A tyrosine on one of the target's helices is the landmark of this site, which also takes in a hydrophobic patch, a loop histidine and a pair of aspartates. The target is a bacterial thioesterase domain-containing protein, and the binder is an antibody Fv. All structures and outcomes here come from a structural model, so treat them as plausible predictions that nobody has measured.

Target sequence: MNANEMGKGTLLEVLGIEITEIGHGRVVATMPVDHRTHQPFGLLHGGASVALAETVASLGAYALVDQDTESVAGLEINANHVRPVRSGTVTATGTVLHRGRTTMVWDIRIVDDQQRLVCVSRCTIAIIKKS

Starting Fv: VH: QVQLVQSGAEVKKPGSSVKVSCKASGGSLRGIGPTISWVRQAPGQGLEWMGGINIVRGITNYAQKFQGRVTITADESTSTAYMELSSLRSEDTAVYYCARTRFIQPLDVWGQGTTVTVSS VL: DIQMTQSPSSVSTSVGDRVTITCRASQDIRNKLAWYQQKPGKAPKLLIYDASYLKSGVPSRFSGSGSGTDFTLTISTLQPEDFATYYCQQSYKTPLTFGGGTKVDIK

The two are predicted to dock like this:
């Protein structure tokens, strides 16, 4: 997928994040739960989950703006981590909740291999005019 | 805003080659995953995708029907893509379009078309 | 290759009419279906992407629906500028493939 090409040499590559679906108002991505994303006790790092969520929200928002004249930047992200994960893969699904003139709000749900909820996140994205 | 401007009409003999250019103006072909596709339309017929190129990576994809006869290239510094079709036949008479895919919007900007006529 | 079957091939109609065009894919393409409008002597113009989303500037009388293999373009109240040929196109998998087109003509 073309989106995965842009992740080479970035945090996405470091964390093993892969985009599996991208469309209007919806993005799906996966991230491994292993040494790249573990916190010190061997569980999925909450910060890694937030990095995944922000990636999904930012990419989805970028796909919705006029890339010839606009760009996007993360403004705020919050998350609730509701299930520990030790191994396997987590999947994030982002959907747009609101698109205004200067901001978007994205909802991101992260699940484990058994489709159990791991993290709930909201991300506010700023829409920036290019000069 | 962004426009794709193609080279002019061509009349060719069977067995020869044609190379059509497609230049972006008022914008850039850079960005996340930009692709330029080439689509042709024979007189009175529908649209046929020939192939495309990812400008930044230089990665090409060709429809199997044209594999071996078509070469698609790009020059990022001039924001220009090229399509060369060799071993021309009368059935290659068509209007040839270039078109950009912008991330999730396929073929969102089209060139004006280049008429290629192949006749003896 | 994914075959796109479009129907009808033509329709004669009047300003103000509702026009429905269908497109069928030979395999599941999820929602990766686009619609284009082409007027004589002009390049095609993107109307709808991801089956149902209008490109910026496209009038709201155009709508798209469907997923999987069956898709529909609807023009709710045909306007004089809507007489054209319409094409569907799948962007799920290369080679990208188009439907055969539907010519919408004045009655």
């Amino acid at each position: 997928m073309n989106a995965n090409e842009m992740g080479k040499g970035t945090l996405l590559e470091v964390l093993g994040i892969e985009i599996t679906e991208i469309g209007h108002g919806r993005v799906v991505a996966t991230m491994p739960v292993d040494h790249r994303t573990h916190q010190p006790f061997g569980l999925l790092h909450g910060g890694a989950s937030v990095a995944l969520a922000e990636t999904v929200a930012s990419l989805g928002a970028y796909a919705l703006v006029d890339q010839d004249t606009e760009s996007v930047a993360g403004l705020e992200i919050n998350a609730n981590h509701v299930r520990p994960v030790r191994s396997g893969t987590v999947t994030a699904t982002g959907t747009v909740l609101h698109r205004g003139r200067t901001t978007m709000v994205w909802d991101i749900r992260i699940v484990d291999d058994q489709q159990r909820l791991v993290c709930v996140s909201r991300c506010t994205i700023a829409i920036i005019k290019k000069s | 805003q962004v426009q794709l401007v193609q080279s002019g009409a061509e009349v060719k003999k069977p067995g020869s080659s044609v190379k059509v250019s497609c230049k972006a103006s008022g914008g850039s072909l850079r960005g996340i995953g930009p692709t330029i596709s080439w689509v042709r339309q024979a007189p009175g017929q529908g649209l046929e995708w020939m192939g495309g190129i990812n400008i930044v990576r230089g990665i090409t994809n060709y429809a199997q029907k044209f594999q071996g006869r078509v070469t698609i290239t790009a020059d990022e510094s001039t924001s220009t893509a090229y399509m060369e079709l060799s071993s021309l036949r009368s059935e290659d008479t068509a209007v040839y379009y270039c078109a950009r895919t912008r991330f999730i919007q396929p073929l969102d900007v089209w060139g004006q078309g280049t008429t290629v006529t192949v006749s003896s | 290759d994914i075959q796109m079957t479009q129907s009808p091939s033509s329709v004669s109609t009047s300003v103000g009419d509702r026009v429905t065009i269908t497109c069928r894919a030979s395999q599941d393409i999820r929602n990766k279906l686009a619609w284009y409008q082409q007027k004589p002597g002009k390049a095609p113009k993107l109307l709808i992407y991801d089956a149902s989303y209008l490109k910026s500037g496209v009038p709201s009388r155009f709508s798209g629906s469907g997923s999987g293999t069956d898709f529909t373009l609807t023009i709710s109240t045909l306007q004089p500028e809507d007489f054209a040929t319409y094409y569907c196109q799948q962007s799920y998998k290369t080679p990208l493939t188009f439907g055969g087109g539907t010519k919408v003509d004045i009655k």

Numbering is sequential along each chain. At the start, heavy-chain Ile32 rests against that tyrosine, target Tyr62. Heavy-chain Phe103 and Ile104 cover the patch around target Ile22 and Ala63, heavy-chain Arg100 and Arg102 pair with the aspartates, and the light chain meets target Ile22 and His24. Each variant is built on the baseline, the best design so far, and its mutations are kept only if it ranks better.

## Variant 1

Heavy-chain isoleucine 104 to histidine, with light-chain aspartate 50 to glutamine, ranks far worse. In CDR-H3, His104 keeps target Ile22 and Ala63 but lets go of Gly23 and His24. The pose shifts, and Gln50 hydrogen-bonds to the backbone of target Ile22 instead of His24, while light-chain Lys32 loses its own bond to Ile22. A polar ring may sit poorly on this hydrophobic patch.

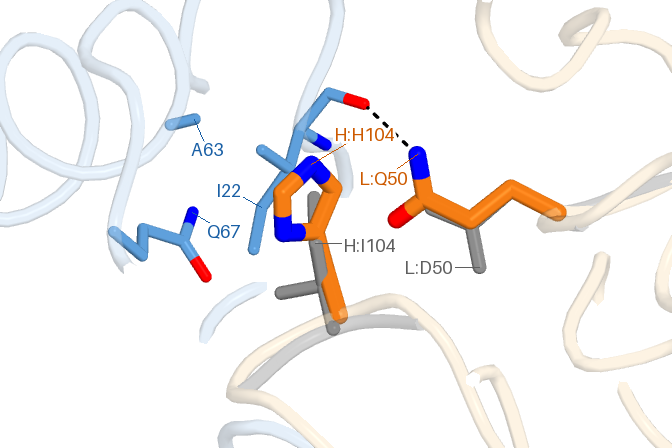
Heavy-chain isoleucine 104 to histidine and light-chain aspartate 50 to glutamine, old binder overlaid on the new pose, with old side chains gray, new ones orange and target Ile22, Ala63 and Gln67 blue. Each close-up shows one of several predicted models, with close polar atoms joined by dashes; a bond that most other predictions lack is treated as absent in the text.

## Variant 2

With heavy-chain isoleucine 104 to leucine and light-chain tyrosine 53 to asparagine, predicted affinity is much lower. Both positions stop touching target His24, and light-chain Lys32 again loses its hydrogen bond. Leucine is still hydrophobic, so its shape, or the missing tyrosine ring, may be the problem.

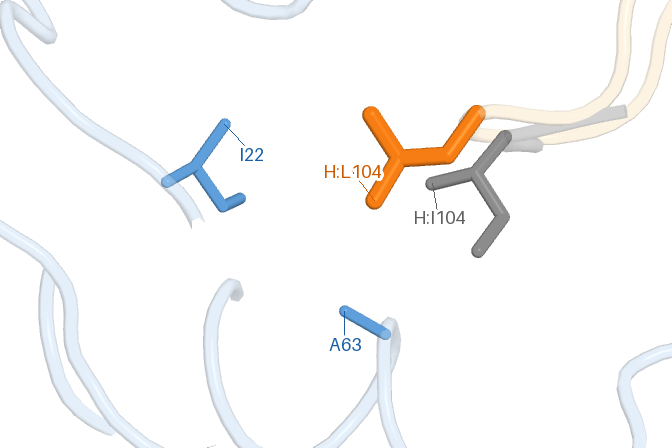
Heavy-chain isoleucine 104 to leucine beside target Ile22 and Ala63, with the old binder overlaid on the new pose.

## Variant 3

Heavy-chain isoleucine 32 to methionine and arginine 100 to asparagine together rank far worse. The model cannot place this Fv reliably, so its contacts are unknown. Ile32 lay against target Met6 and Tyr62, and Arg100 formed a salt bridge with target Asp68 that neutral asparagine cannot reproduce.

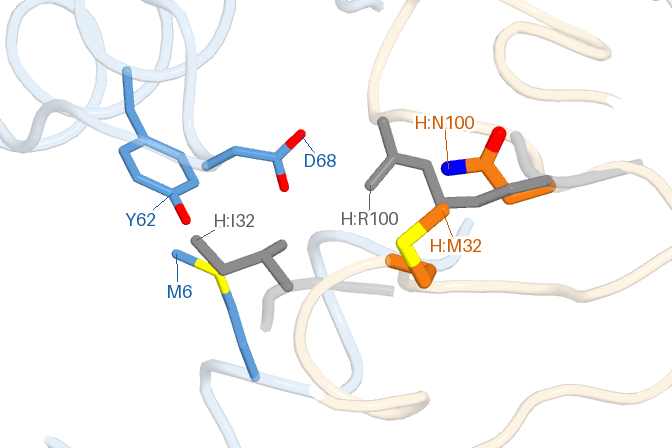
Heavy-chain isoleucine 32 to methionine and arginine 100 to asparagine, overlaid on the earlier pose near target Met6, Tyr62 and Asp68.

## Variant 4

This variant combines heavy-chain threonine 35 to valine, asparagine 54 to leucine and isoleucine 104 to glycine with light-chain arginine 30 to tyrosine. It ranks better and becomes the baseline.

Two polar residues that hardly engaged the target become hydrophobic contacts: Val35 meets target Met1, and Leu54 meets Met1 and Met6. Gly104 gives up the isoleucine's contacts, and Tyr30 only grazes target Thr20. In the shifted pose, heavy-chain Arg57 bonds to the backbone of target Lys8, and heavy-chain Phe103 adds target Ala3 and Gln67. Covering the methionines plausibly helps, though no single mutation can take the credit.

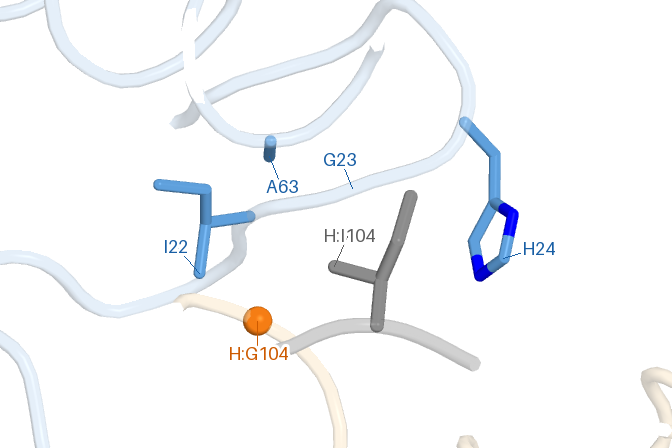
Heavy-chain isoleucine 104 to glycine, with target Ile22, Gly23, His24 and Ala63.

## Variant 5

Heavy-chain serine 28 to threonine plus arginine 57 to isoleucine is expected to give a much weaker binder. No reliable pose emerges. Ser28 had no lasting contact, whereas Arg57 in CDR-H2 hydrogen-bonded to the backbone of target Met6 and Lys8. An isoleucine side chain cannot do that, making it the likelier cause.

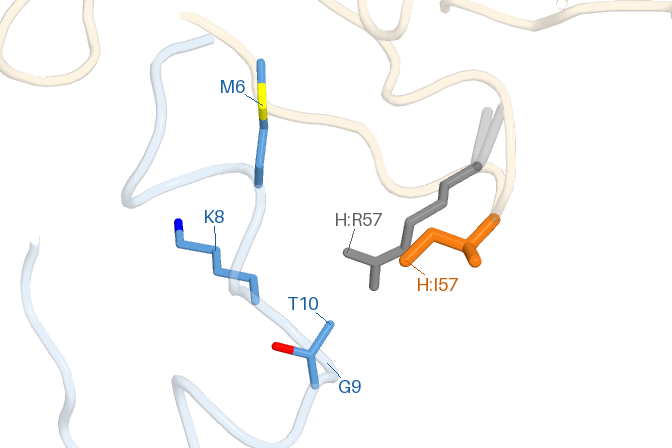
Heavy-chain arginine 57 to isoleucine near target Met6, Lys8, Gly9 and Thr10.

## Variant 6

Mutating heavy-chain isoleucine 32 to glycine and light-chain lysine 32 to histidine lowers predicted affinity. Gly32 trades packing against target Tyr62 for a backbone hydrogen bond. His32 bonds to the backbone of target Thr20 instead of Ile22, and light-chain Thr94 loses its backbone bond to target Glu5. The new bonds apparently do not repay these losses.

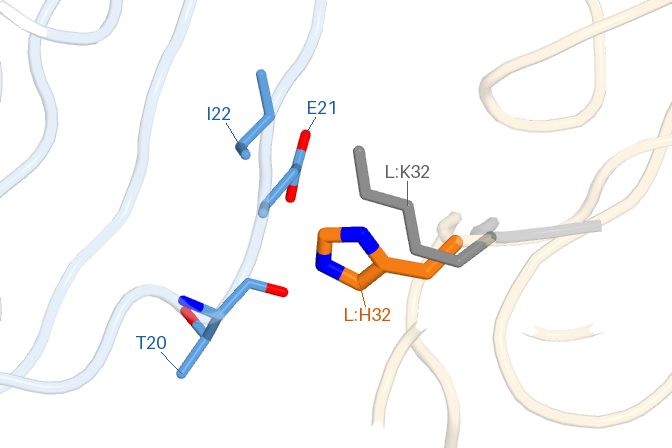
Light-chain lysine 32 to histidine beside target Thr20, Glu21 and Ile22.

## Variant 7

Heavy-chain isoleucine 32 to proline with isoleucine 59 to leucine ranks better, and both mutations carry forward. Pro32 still lies against target Tyr62 and Leu59 against target Met1, which heavy-chain Asn61 now also touches. With so little change in contacts, a stiffer CDR-H1 or a closer fit around the methionine are only possible explanations.

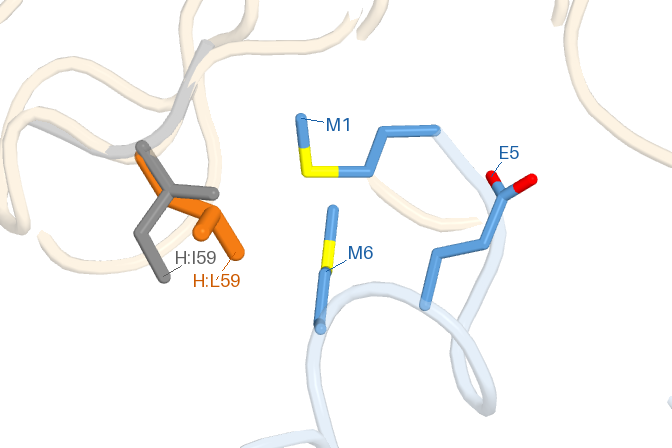
Heavy-chain isoleucine 59 to leucine, with target Met1, Glu5 and Met6.

## Variant 8

Here heavy-chain glycine 33 to proline, glycine 52 to tyrosine and arginine 102 to tyrosine join light-chain tyrosine 92 to histidine. Predicted affinity is far lower.

Tyr102 hydrogen-bonds to the target's acidic loop, but the salt bridges to Asp66 and Asp68 are gone. Pro33 adds packing on target Met6, Tyr62 and Gln67. Tyr52 meets target Met1 as heavy-chain Leu59 and Asn61 lose it, and His92 keeps the backbone bond to target Asn2. Lost charge pairing, or crowding where the glycines were, could outweigh the additions.

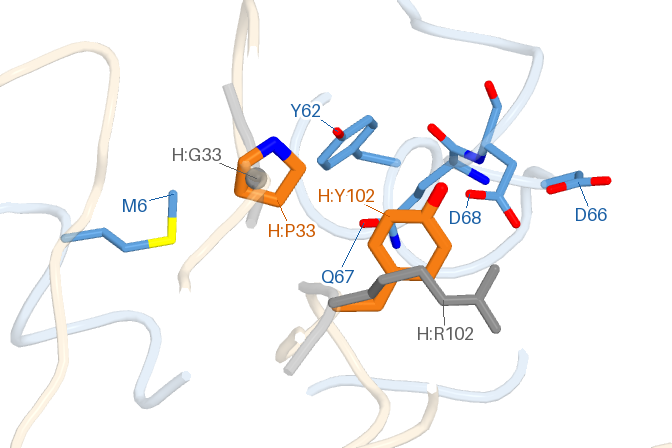
Heavy-chain arginine 102 to tyrosine and glycine 33 to proline, with target Met6, Tyr62, Asp66, Gln67 and Asp68.

## Variant 9

With heavy-chain threonine 101 to glutamine and light-chain threonine 94 to serine, the Fv is expected to be a stronger binder and becomes the baseline. Thr101 had no stable contact, while the longer glutamine hydrogen-bonds to the backbone of target Met1. Ser94 sheds packing against target Glu5 but retains both hydrogen bonds to it, and heavy-chain Leu59 gains target Met6. A better hold on the target's N-terminus may explain the gain.

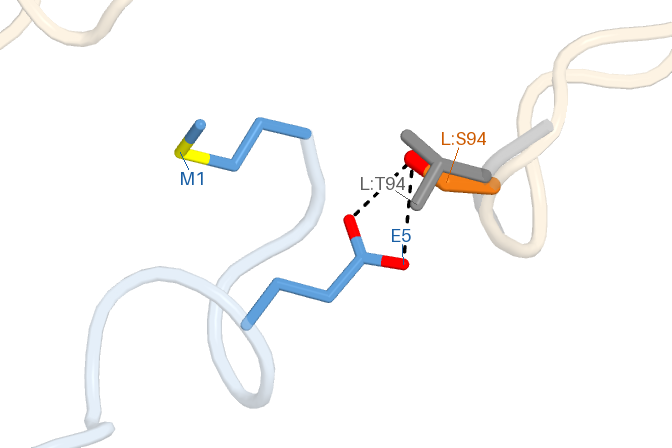
Light-chain threonine 94 to serine near target Met1 and Glu5.

## Variant 10

Heavy-chain glycine 31 to glutamate and arginine 57 to isoleucine, with light-chain tyrosine 30 to isoleucine and serine 94 to threonine, rank far worse. Glu31 gains a salt bridge to target Lys130, and Thr94 restores packing on target Glu5. However, Ile30 loses the tyrosine's contact with target Glu21, and Ile57 loses both bonds to the target backbone. This second setback with Ile57 suggests the arginine matters.

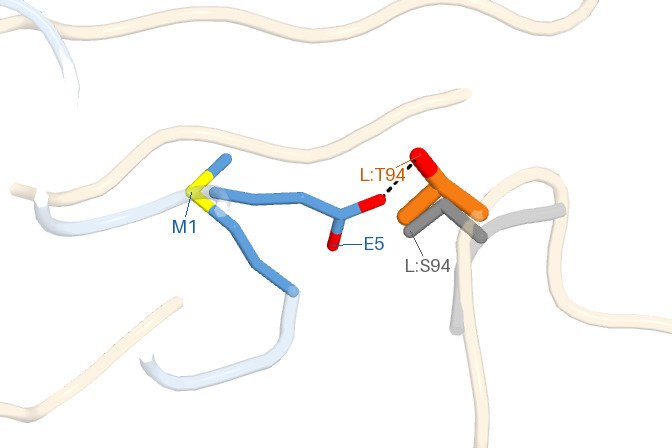
Light-chain serine 94 to threonine near target Met1 and Glu5.

## Variant 11

After heavy-chain glycine 33 to leucine and light-chain lysine 32 to methionine, predicted affinity is lower. In the baseline, the Gly33 backbone hydrogen-bonds to target Tyr62, and leucine replaces that bond with packing. Met32 has roughly lysine's reach without its amino group, so it loses the bond to target Ile22 and merely brushes Thr20 and Glu21. Either lost bond could be responsible.

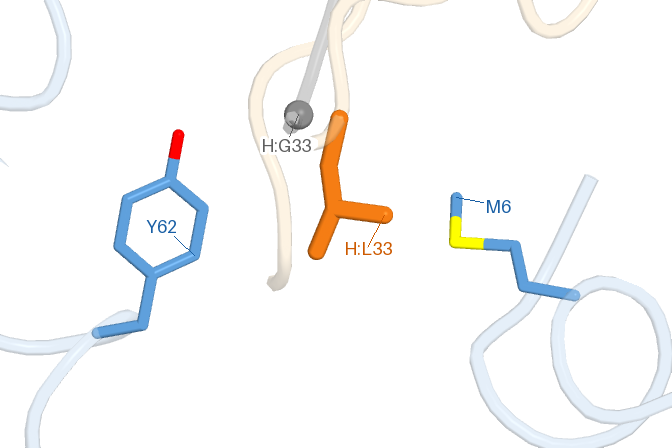
Heavy-chain glycine 33 to leucine beside target Met6 and Tyr62.

## Variant 12

Heavy-chain phenylalanine 103 to tyrosine, paired with light-chain lysine 32 to leucine, ranks far worse. Phe103 sits among target Ala3, Met6, Ile22, Leu59, Tyr62 and Ala63. Tyrosine keeps all but Met6, yet its hydroxyl may be costly to bury in so nonpolar a pocket. Leu32 touches target Ile22 without hydrogen-bonding to it, and light-chain Asp50 loses its bond to target His24.

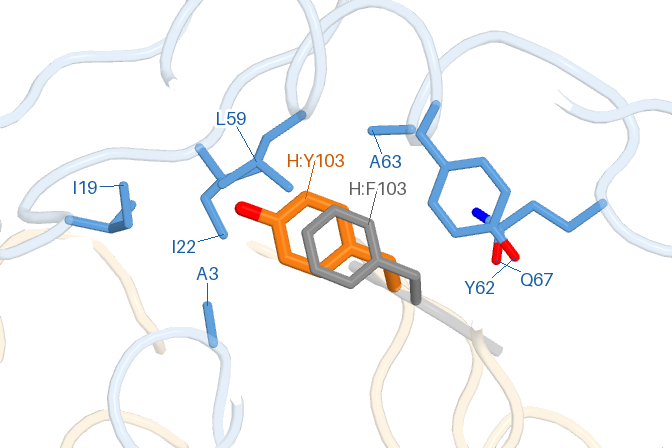
Heavy-chain phenylalanine 103 to tyrosine among target Ala3, Ile22, Leu59, Tyr62 and Ala63.

## Variant 13

Changing heavy-chain glycine 33 to valine and phenylalanine 103 to tryptophan is expected to make a weaker binder. Trp103 keeps the pocket contacts and adds a hydrogen bond to the backbone of target Leu59. Val33 lies against target Met6 and Tyr62 but forfeits glycine's backbone bond. The contacts do not clearly explain the drop, though the extra bulk may strain the fit.

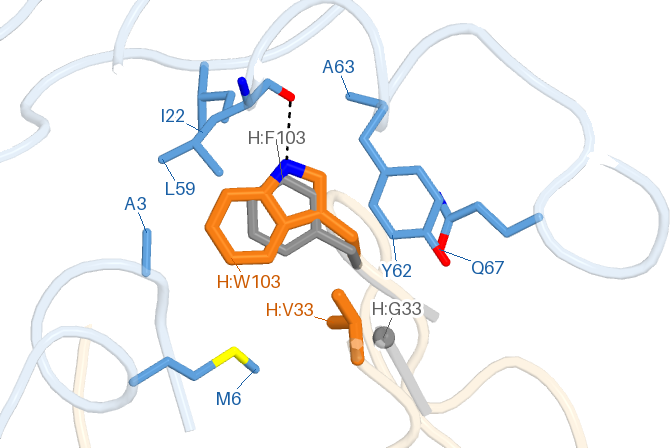
Heavy-chain phenylalanine 103 to tryptophan and glycine 33 to valine, with target Met6, Ile22, Leu59 and Tyr62.

## Variant 14

Heavy-chain glycine 33 to leucine and leucine 54 to tryptophan come with light-chain lysine 32 to phenylalanine and tyrosine 53 to asparagine. Predicted affinity falls sharply.

Leu33 loses the bond to target Tyr62, and Trp54 keeps target Met6 but not Met1. Phe32 spreads over target Ile19, Thr20 and Ile22 in place of lysine's hydrogen bond. Asn53 scarcely reaches target His24, which also loses its bond to light-chain Asp50. Added hydrophobic surface seems a poor substitute for these specific contacts.

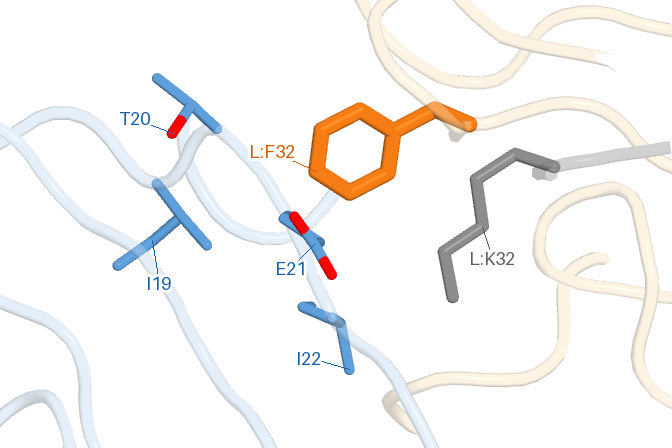
Light-chain lysine 32 to phenylalanine along target Ile19, Thr20, Glu21 and Ile22.

## Variant 15

The pair of heavy-chain phenylalanine 103 to methionine and light-chain tyrosine 53 to leucine ranks worse. Met103 touches only target Leu59 and Tyr62, suggesting that a slim, flexible side chain underfills the pocket. Leu53 falls away from target His24, and light-chain Asp50 again loses its bond there.

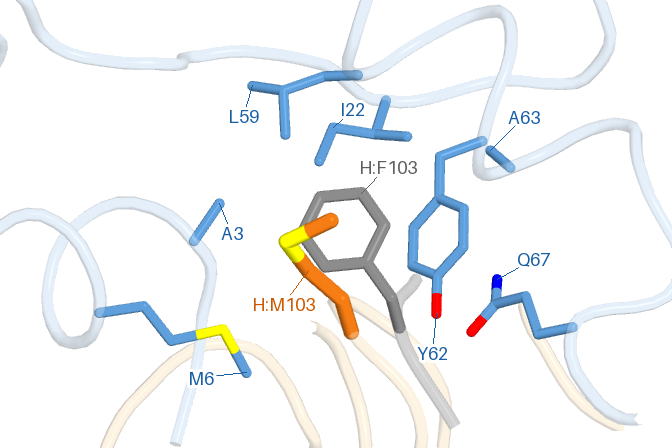
Heavy-chain phenylalanine 103 to methionine among target Ala3, Met6, Ile22, Leu59, Tyr62 and Ala63.

## Variant 16

Heavy-chain leucine 54 to lysine and light-chain tyrosine 53 to phenylalanine give lower predicted affinity. Phe53 preserves the ring contact with target His24. Lys54 keeps target Met6 but loses Met1, and heavy-chain Leu59 slips off Met6. A charge beside the methionines is the likelier cost, although the missing hydroxyl could contribute.

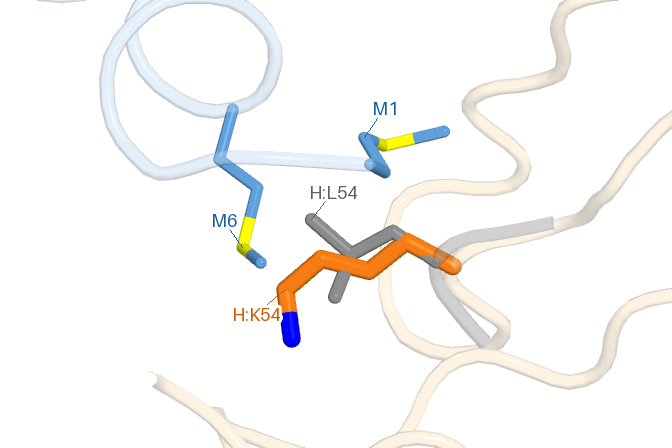
Heavy-chain leucine 54 to lysine beside target Met1 and Met6.

## The resulting design

Variant 9 is the best overall and ranks far better than the start. Its heavy-chain mutations leave Pro32, Val35, Leu54, Leu59, Gln101 and Gly104, and its light-chain mutations leave Tyr30 and Ser94.

Final Fv: VH: QVQLVQSGAEVKKPGSSVKVSCKASGGSLRGPGPVISWVRQAPGQGLEWMGGILIVRGLTNYAQKFQGRVTITADESTSTAYMELSSLRSEDTAVYYCARQRFGQPLDVWGQGTTVTVSS VL: DIQMTQSPSSVSTSVGDRVTITCRASQDIYNKLAWYQQKPGKAPKLLIYDASYLKSGVPSRFSGSGSGTDFTLTISTLQPEDFATYYCQQSYKSPLTFGGGTKVDIK

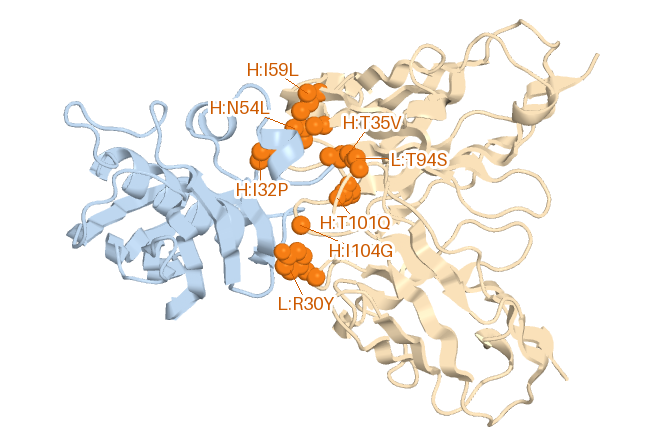
The whole final complex, with the target pale blue, the binder pale orange and side chains that differ from the start as orange spheres.

## What this target wants

Every variant changes several residues, so preferences at single positions are inferences. At the center, the predictions favor phenylalanine at heavy-chain 103 in the pocket beside target Tyr62, with heavy-chain Arg100 and Arg102 facing the acidic loop. Around target Met1 and Met6 they favor medium-sized aliphatic residues at heavy-chain 35, 54 and 59, backed by hydrogen bonds from heavy-chain Arg57 and Gln101 to the target backbone. Heavy-chain Pro32, Gly33 and Gly104 suit this arrangement.

On the light-chain side, they favor Lys32 bonding to the backbone of target Ile22, Asp50 and an aromatic residue at 53 against target His24, and a small hydroxyl side chain at 94 for target Glu5.

The predictions argue against removing the interface arginines, adding bulk at heavy-chain 33, replacing the pocket phenylalanine, putting a charge at heavy-chain 54, or trading the hydrogen bond of light-chain Lys32 for hydrophobic contact.